# Fitting a helical minibinder to ribosomal protein L17

A surface rich in arginine and lysine poses a chemical problem: a binder must complement its charges while also covering the nonpolar patches between them. The site on bacterial 50S ribosomal protein L17 was such a surface, made up of a basic N-terminal loop, helices and neighbouring strands. All structures and outcomes here were computed rather than measured, and the predictions may be mistaken.

Target sequence: MRHQKKRRIMLPKGRREALIRGLAQSLVLHEQIKTTEARAKVLKGFVDKLINHAKKEDKVSAIRSVNEHLYDKNAAKKLIEVIATRYTDKTSGYTKTIKAGCRAGDSAPMVIVKLT

Starting binder, 93 residues: DDLEALIALARRIRRAVASGEFPSSVGEFVRAINRLNTAVYGMPESDLKDALLDIVAELQDIVVDYDDVDDMLDAADRIIRRLERIREREAHQ

Predicted starting complex, target first:
């Protein structure tokens, strides 16, 4: 019998996490990025956690925690030395999302994610 | 420069999917996409930058969310054609 057979790919573990790390590094370096609304939701949670790691009073612990998540040395340095000092009076909500329309092709909703 | 790098990356991804090598190369592709995404954010504000950011976002979806070879090949082919049309427009300006 002839059927159109789906050719499935077994996706490696951690692939989405690796992408989110890269987006977070771009956000730290440029302080805003454009992405899909769905990805922005995941990114916001990750960035909140990341900034809270960078805010730790023990600097060795902060550096260690940040380096578990970021591999770009410039992004990690900026996060700890510059960004973490901005948010002394809160523990979350370090980003905001601005609607940026839909992309061509599939009309996926796009947003701009900015540091507050 | 960033346009040519993005075309080359899309073609590398397409070849890896077609050859069955893609699952073992996903980490490499995610890193390459992340580097290009960061570079594109550094471009001057322009219609070209906006188009490339949208295409980078589509390529990200292909690499991490697609789980069907034929869907990935079709999407990669569409992206490559779109990038080649952009390259032609840039060459005629």
């Amino acid at each position: 019998m002839r059927h159109q057979k789906k050719r499935r790919i077994m996706l490696p573990k951690g692939r989405r996490e690796a992408l989110i790390r890269g987006l977070a590094q771009s956000l730290v370096l440029h302080e805003q990025i454009k992405t899909t609304e769905a990805r922005a939701k995941v990114l916001k949670g990750f960035v909140d956690k990341l900034i809270n790691h960078a805010k730790k009073e023990d600097k060795v612990s902060a550096i260690r925690s940040v380096n578990e998540h970021l591999y770009d040395k410039n992004a990690a340095k900026k996060l700890i030395e510059v960004i973490a000092t901005r948010y002394t009076d809160k523990t979350s909500g370090y980003t905001k999302t601005i609607k940026a329309g839909c992309r061509a092709g599939d009309s996926a909703p796009m947003v701009i994610v900015k540091l507050t | 420069d960033d346009l040519e790098a993005l075309i080359a990356l899309a073609r590398r991804i397409r070849r890896a999917v077609a050859s069955g090598e893609f699952p073992s190369s996903v980490g490499e592709f995610v890193r390459a996409i992340n580097r290009l995404n960061t570079a594109v954010y550094g471009m001057p504000e322009s219609d070209l930058k906006d188009a490339l950011l949208d295409i980078v976002a589509e390529l990200q979806d292909i690499v991490v969310d697609y789980d069907d070879v034929d869907d990935m090949l079709d999407a990669a082919d569409r992206i490559i054609r779109r990038l080649e049309r952009i390259r032609e427009r840039e060459a005629h300006q």

The binder's second helix lay along target Ala18, Leu19, Ser26 and His30. Its third helix presented acidic groups to target Arg16, Lys34, Arg39 and Arg103, and the following loop ran beside target residues Lys6 to Ile9. Each mutant carried two replacements and was compared with the working design, the best obtained up to that point. Residues belong to the binder unless marked as the target's.

## Pro23 to Glu and Val64 to Asn

This mutant was predicted to bind the target far worse, and no reliable complex emerged. Pro23, in helix 2, had rested against target Ile9, while Val64, in helix 3, had fitted against target Arg15, Arg16 and Leu19. Both replacements put polar groups where hydrocarbon had been, which probably made these surfaces costlier to bury.

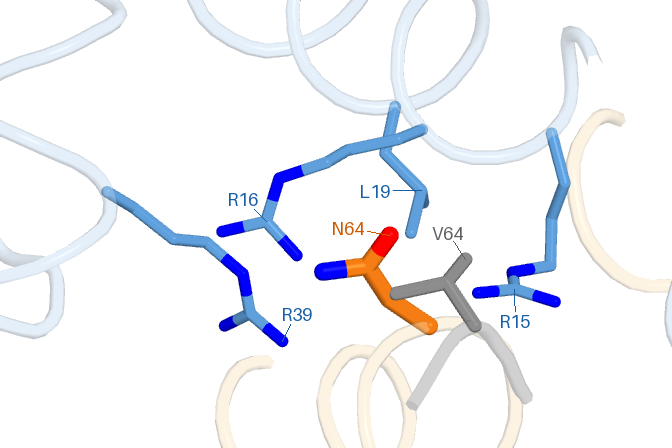
Val64 to Asn near target Arg15, Arg16, Leu19 and Arg39, with the old side chain gray, the new one orange and target residues blue. These views use one predicted model apiece and draw its polar contacts as dashes; some don't hold up in repeat predictions, and the text doesn't count them.

## Glu58 to Pro and Met72 to Phe

In predicted binding, this pair was a large step backward. Glu58 had lain against target Arg103, and Met72, in helix 4, against target Ile9. Proline lacks the amide hydrogen that a helix needs and may have distorted helix 3, while the rigid phenylalanine may have fitted poorly. Without a dependable model of the complex, neither explanation could be checked.

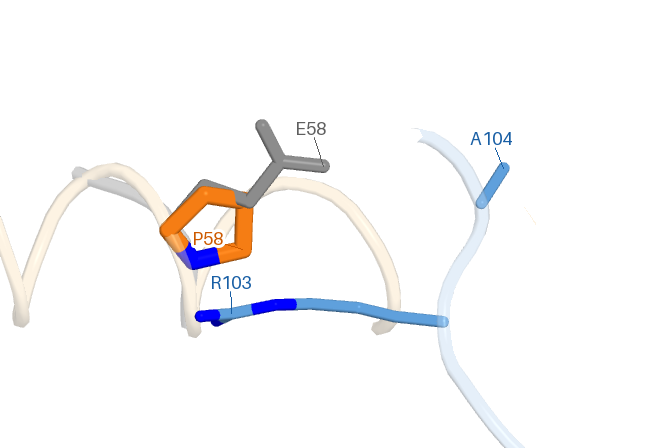
Glu58 to Pro beside target Arg103 and Ala104.

## Phe22 to Asp and Asp67 to Phe

Consider these replacements, which greatly worsened predicted binding and left the binder's position uncertain. Phe22 had covered target Ile9. Asp67, in the loop, had formed a salt bridge with target Arg8 and a main-chain hydrogen bond with target Ile9. The exchange presumably mismatched both sites, offering charge to a hydrocarbon and a neutral ring to a cation.

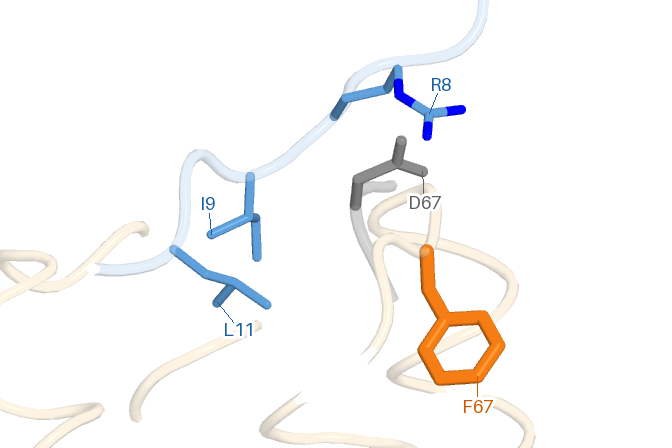
Asp67 to Phe beside target Arg8, Ile9 and Leu11.

## Thr38 to Leu and Asp61 to Glu

The mutant was expected to associate less readily than the working design. In helix 2, Leu38 gave up threonine's hydrogen bonds to target Ser26 and His30 for nonpolar contact with them and target Leu29. In helix 3, Glu61 only grazed target Arg39 and Arg103, with which aspartate had formed salt bridges. Keeping the charge was apparently insufficient when its reach changed. Asp68 also lost its pairing with target Lys6.

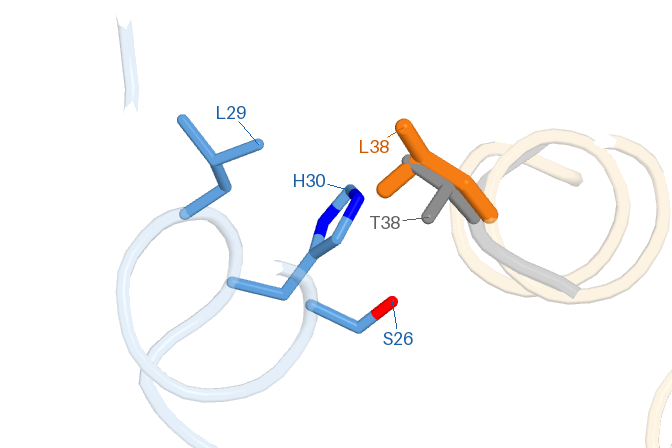
Thr38 to Leu against target Ser26, Leu29 and His30.

## Asp68 to Tyr and Arg82 to His

This variant bound the target worse in the prediction. Tyr68, in the loop, lay against target Lys6 and Arg8 but could not reproduce aspartate's salt bridge to the lysine. His82, in helix 4, lost a faint contact with target Ala104, and Asp65 no longer paired with target Arg16. Weaker charge complementarity was a plausible cause.

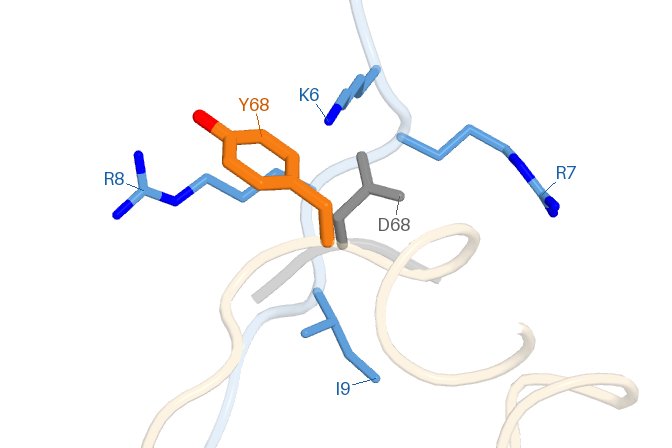
Asp68 to Tyr beside target Lys6, Arg7, Arg8 and Ile9.

## Asn34 to Leu and Gln60 to Tyr

For computed binding, these changes were a major setback, yielding no trustworthy complex. Asn34, in helix 2, had hydrogen-bonded to the backbone of target Ala18 and sat against target Gly22. Leucine could not supply that bond, and tyrosine may have crowded the place where Gln60, in helix 3, met target Leu19.

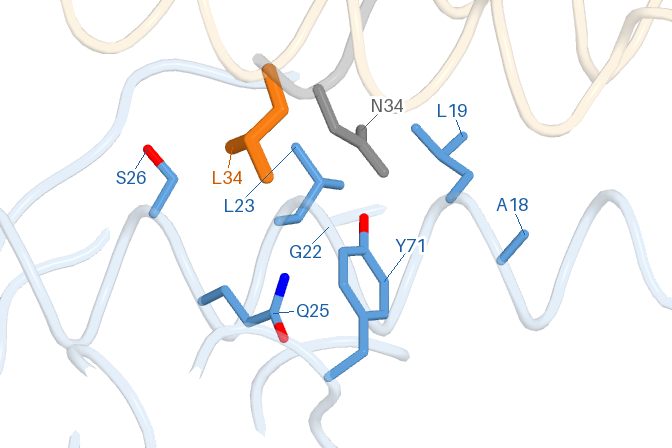
Asn34 to Leu near target Ala18, Leu19, Gly22 and Leu23.

## Thr38 to Phe and Tyr66 to Met

This pair improved predicted binding. Phe38 lost the hydroxyl bond to target Ser26 but spread over target Ser26, Leu29 and His30, retaining the backbone hydrogen bond to the histidine. Val26, Asn34 and Tyr41, along the same helix, also gained contacts. Met66, in the loop, merely brushed target Leu11, as tyrosine had. The new ring therefore seemed the likelier contributor, although it was not tested alone. Both replacements entered the working design.

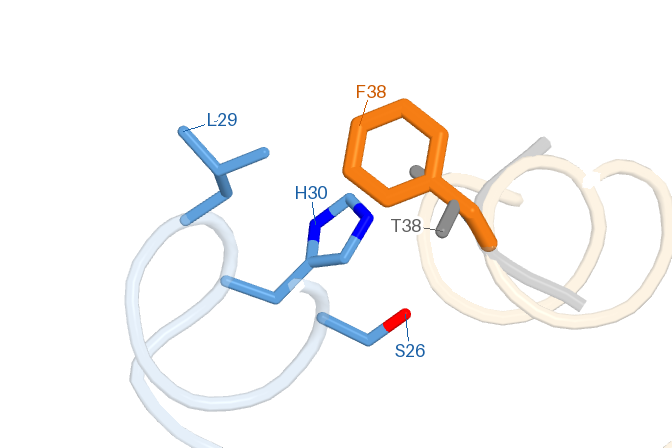
Thr38 to Phe against target Ser26, Leu29 and His30.

## Asn34 to Thr and Val64 to Phe

This mutant was modelled as associating far less readily. Thr34 lost the bond to target Ala18 and scarcely reached target Gly22. Phe64 still met target Arg15 and Leu19 but no longer engaged target Arg16, and Val30 lost contact with target Leu19. A shorter polar group and a bulkier nonpolar one may together have unsettled the fit around that leucine.

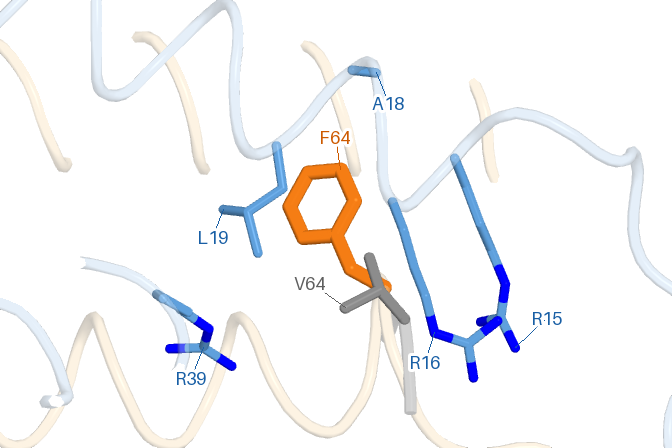
Val64 to Phe among target Arg15, Arg16, Ala18, Leu19 and Arg39.

## Tyr41 to Trp and Gln60 to Arg

The variant was predicted to bind much worse and could not be placed reliably. Tyr41, in helix 2, had touched target Ser26, His30, Ile33 and Lys34 and hydrogen-bonded to the lysine's backbone. Tryptophan may have been too broad for this position, while Arg60 brought positive charge to an already basic region near target Leu19.

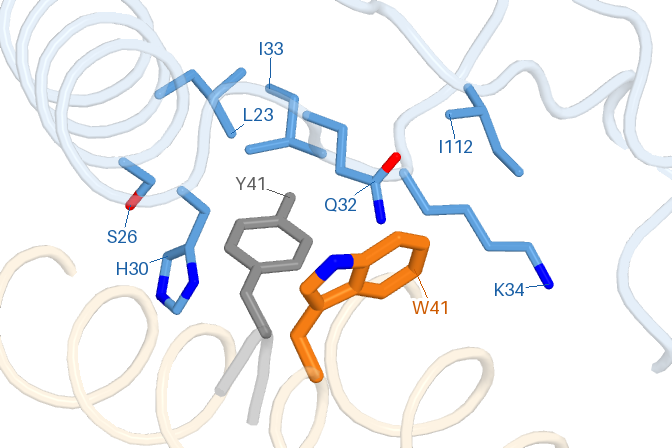
Tyr41 to Trp near target Ser26, His30, Ile33 and Lys34.

## Glu58 to Arg and Ile62 to Val

In predicted binding, this mutant was an improvement over the working design. Arg58 remained against target Arg103, despite their like charges, and formed a new salt bridge with target Asp106. Position 62, also in helix 3, made no lasting target contact with either side chain. The result suggested that reaching a local acid could pay even on a basic surface, though an indirect effect of valine remained possible. Both replacements were carried forward.

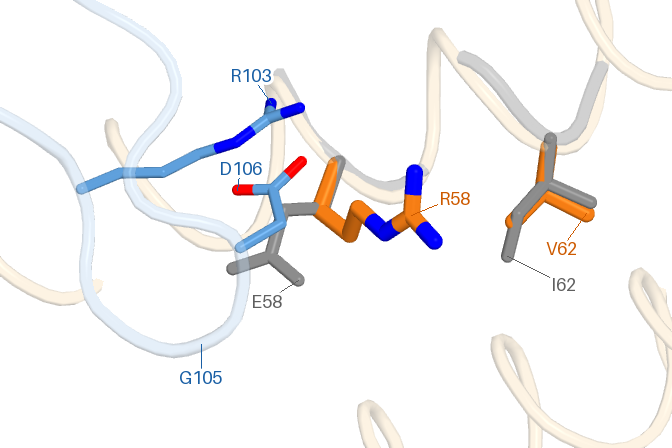
Glu58 to Arg and Ile62 to Val, with target Arg103, Gly105 and Asp106.

## Tyr41 to Trp and Asp65 to Tyr

Together, these replacements sharply worsened computed binding. Trp41 hydrogen-bonded to the backbone of target Gln32 instead of target Lys34. Tyr65, in helix 3, touched target Arg16, Leu19 and Arg39 but forfeited aspartate's salt bridges to the arginines. Asp54 also lost its pairing with target Lys34. The added ring surface apparently did not compensate for the polar interactions given up.

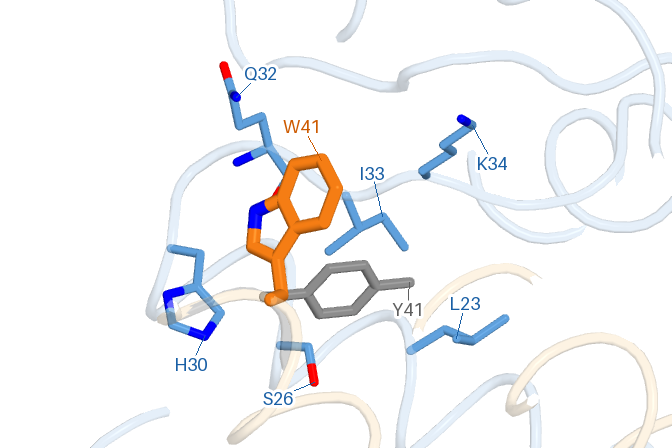
Tyr41 to Trp beside target His30, Gln32, Ile33 and Lys34.

## Val26 to Leu and Phe38 to Ala

Association was predicted to be far less favorable for this mutant. Leu26, in helix 2, met target Pro12 and Arg15 just as valine had. Ala38 kept the backbone bond to target His30 but uncovered the patch beneath the former ring, and Leu53 and Asp54 lost their hold on target Lys34. Removal of the ring was the more evident explanation, although leucine could have contributed.

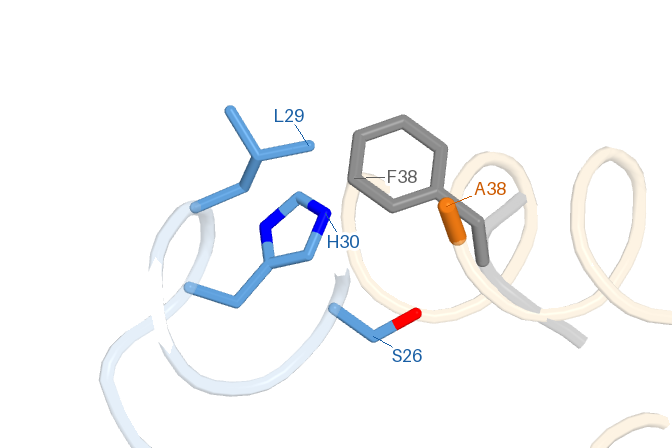
Phe38 to Ala opposite target Ser26, Leu29 and His30.

## Asp61 to Asn and Val63 to Glu

This variant bound far worse in the calculation, which gave no credible arrangement of the partners. Asparagine resembled Asp61 in shape but lacked the charge that had paired with target Arg39 and Arg103. Val63, in helix 3, had only skimmed target Arg15. Adding an acid there evidently did not make up for removing the nearby one, and may have carried its own cost.

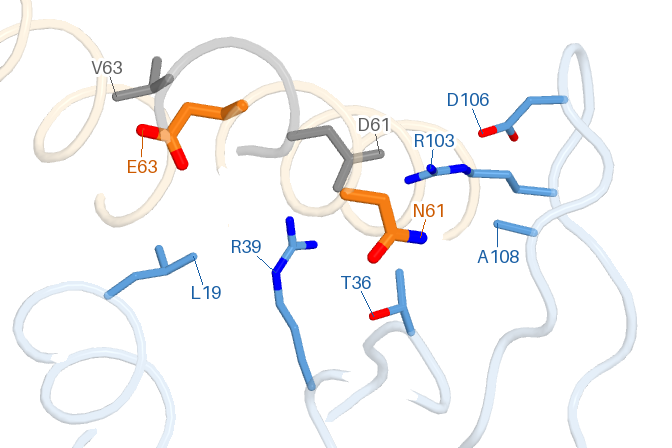
Asp61 to Asn and Val63 to Glu, laid onto the earlier design's pose near target Leu19, Arg39, Arg103 and Asp106.

## Asn34 to Leu and Asp61 to Trp

For predicted binding, this combination was a long step backward. Leu34 touched target Leu19, Gly22 and Leu23 but lost the bond to target Ala18. Trp61 made no persistent target contact, abandoning aspartate's salt bridges. Interactions of Phe38 and Asp54 also disappeared, suggesting a disturbance across both helices.

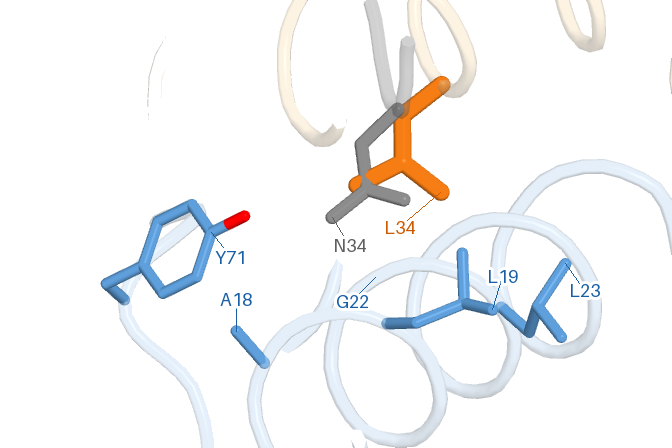
Asn34 to Leu among target Ala18, Leu19, Gly22 and Leu23.

## Phe38 to Thr and Glu45 to Asp

Consider this pair, which worsened predicted binding. Thr38 restored the hydrogen bond to target Ser26 but gave up the ring's coverage, and Tyr41 and Leu53 lost contacts. Loop position 45 stayed clear of the target with either acid. This reversal strengthened the inference that the patch preferred phenylalanine's surface to threonine's hydroxyl.

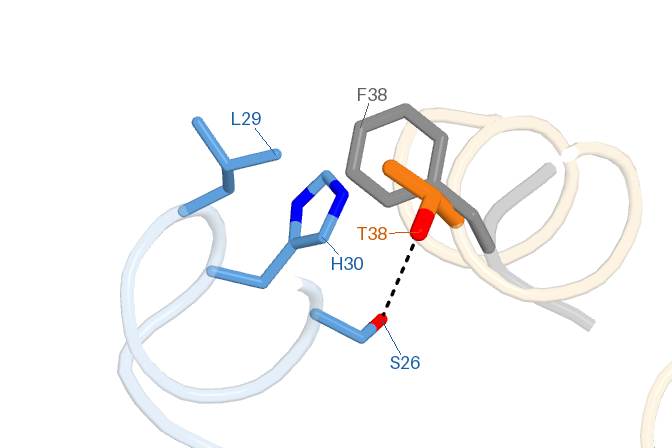
Phe38 to Thr opposite target Ser26, Leu29 and His30.

## Phe22 to Met and Phe38 to Trp

The mutant was expected to associate much less readily than the working design. Met22 kept contact with target Ile9 but not target Leu11. Trp38 shifted from target Leu29 toward target Gln25 and hydrogen-bonded to target Gly22 and Ser26, while Asn34 lost its bond to target Ala18. The larger ring may have gained its interactions at its neighbour's expense, though the methionine could also have been responsible.

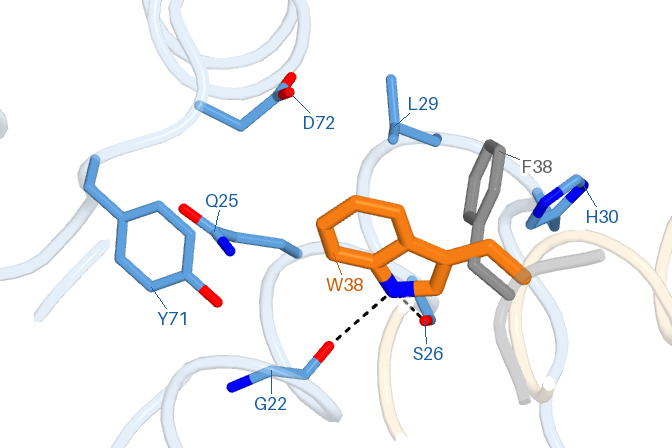
Phe38 to Trp near target Gly22, Gln25, Ser26, Leu29 and His30.

## Pro23 to Phe and Asp68 to Glu

This variant was computed to bind the target far worse. Phe23 met target Met10 and Pro12 instead of target Ile9. Glu68 touched target Lys6 and Arg8 but, despite its charge, lost the salt bridge. Distant contacts with target Lys34 vanished too, so changes at one end of the interface may have shifted the other.

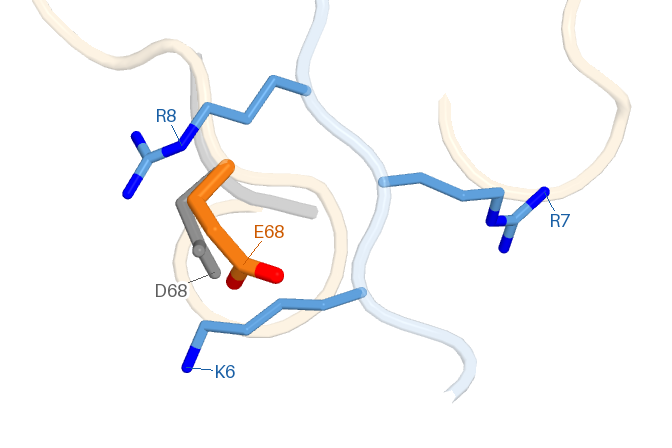
Asp68 to Glu beside target Lys6, Arg7 and Arg8.

## Gly42 to His and Asp68 to Trp

In modelled binding, these replacements fell far behind the working design. His42, in helix 2, hydrogen-bonded to target His30, which glycine had hardly reached, but Phe38 lost its own bond to that residue. Trp68 spread along target Lys6, Arg7 and Arg8 without a salt bridge, and Asp54 again parted from target Lys34. The new contacts seemed a poor exchange for those displaced.

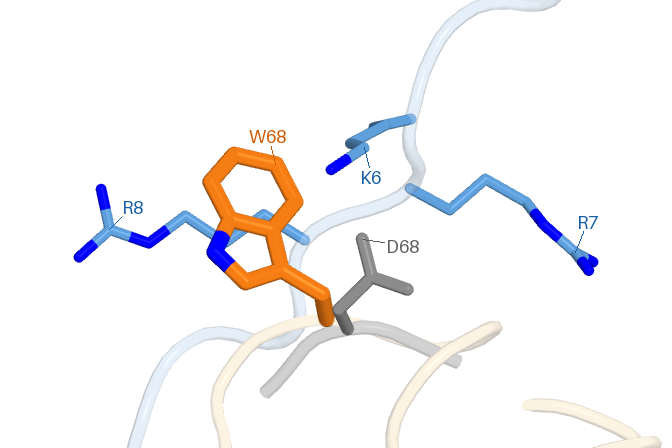
Asp68 to Trp along target Lys6, Arg7 and Arg8.

## Tyr41 to Gln and Asp47 to Pro

This pair improved predicted binding. Gln41 preserved the hydrogen bond to the backbone of target Lys34 and the contact with target Ile33, while shedding the ring's other contacts. Pro47, at the beginning of helix 3, did not engage the target, nor had aspartate. Asp50 gained a salt bridge with target Lys34, Ala57 reached target Met110, and Asn34 regained target Leu19. A slimmer residue 41 may have let the helices settle, or proline may have steadied the helix's first turn. Both replacements were retained.

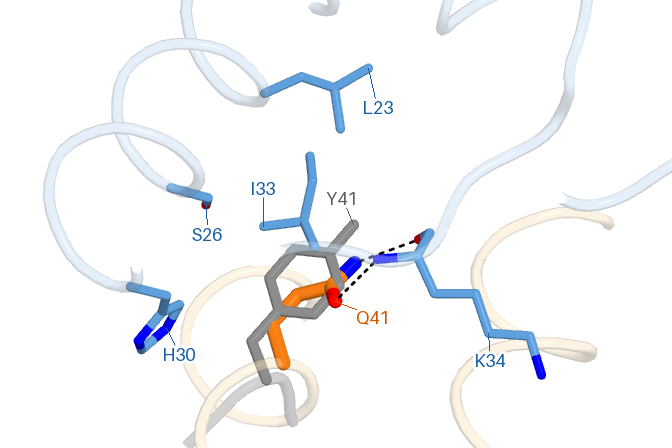
Tyr41 to Gln near target Ser26, His30, Ile33 and Lys34.

## The resulting design

The best design combined Thr38 to Phe, Tyr41 to Gln, Asp47 to Pro, Glu58 to Arg, Ile62 to Val and Tyr66 to Met. It was predicted to bind far better than the starting binder, with a confidently modelled interface.

Final sequence: DDLEALIALARRIRRAVASGEFPSSVGEFVRAINRLNFAVQGMPESPLKDALLDIVARLQDVVVDMDDVDDMLDAADRIIRRLERIREREAHQ

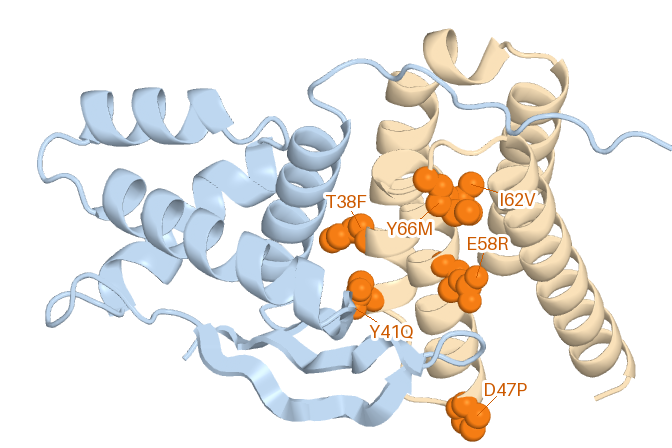
The whole final complex, with the target pale blue, the binder pale orange and side chains that differ from the start shown as orange spheres.

## What the target asks of a binder

Because replacements came in pairs, the preferences at individual positions remained inferences. Along helix 2, the predictions favored Phe22 and Pro23 against target Ile9, and Phe38 over target Ser26, Leu29 and His30. They also favored amides able to reach the target's backbone, with Asn34 at target Ala18 and Gln41 at target Lys34.

Along helix 3 and the following loop, the favored designs kept compact Val64 near target Leu19 and aspartates opposite basic groups: Asp61 at target Arg39 and Arg103, Asp65 at target Arg16 and Arg39, Asp67 at target Arg8, and Asp68 at target Lys6. Arg58 was the local exception, pairing with target Asp106.

The predictions argued against neutralizing those aspartates, lengthening 61 or 68 to glutamate, placing proline in the middle of helix 3, or introducing tryptophan at 38 or 41. Overall, they favored side chains of the right reach that preserved neighbouring polar bonds over those that simply touched more of the target.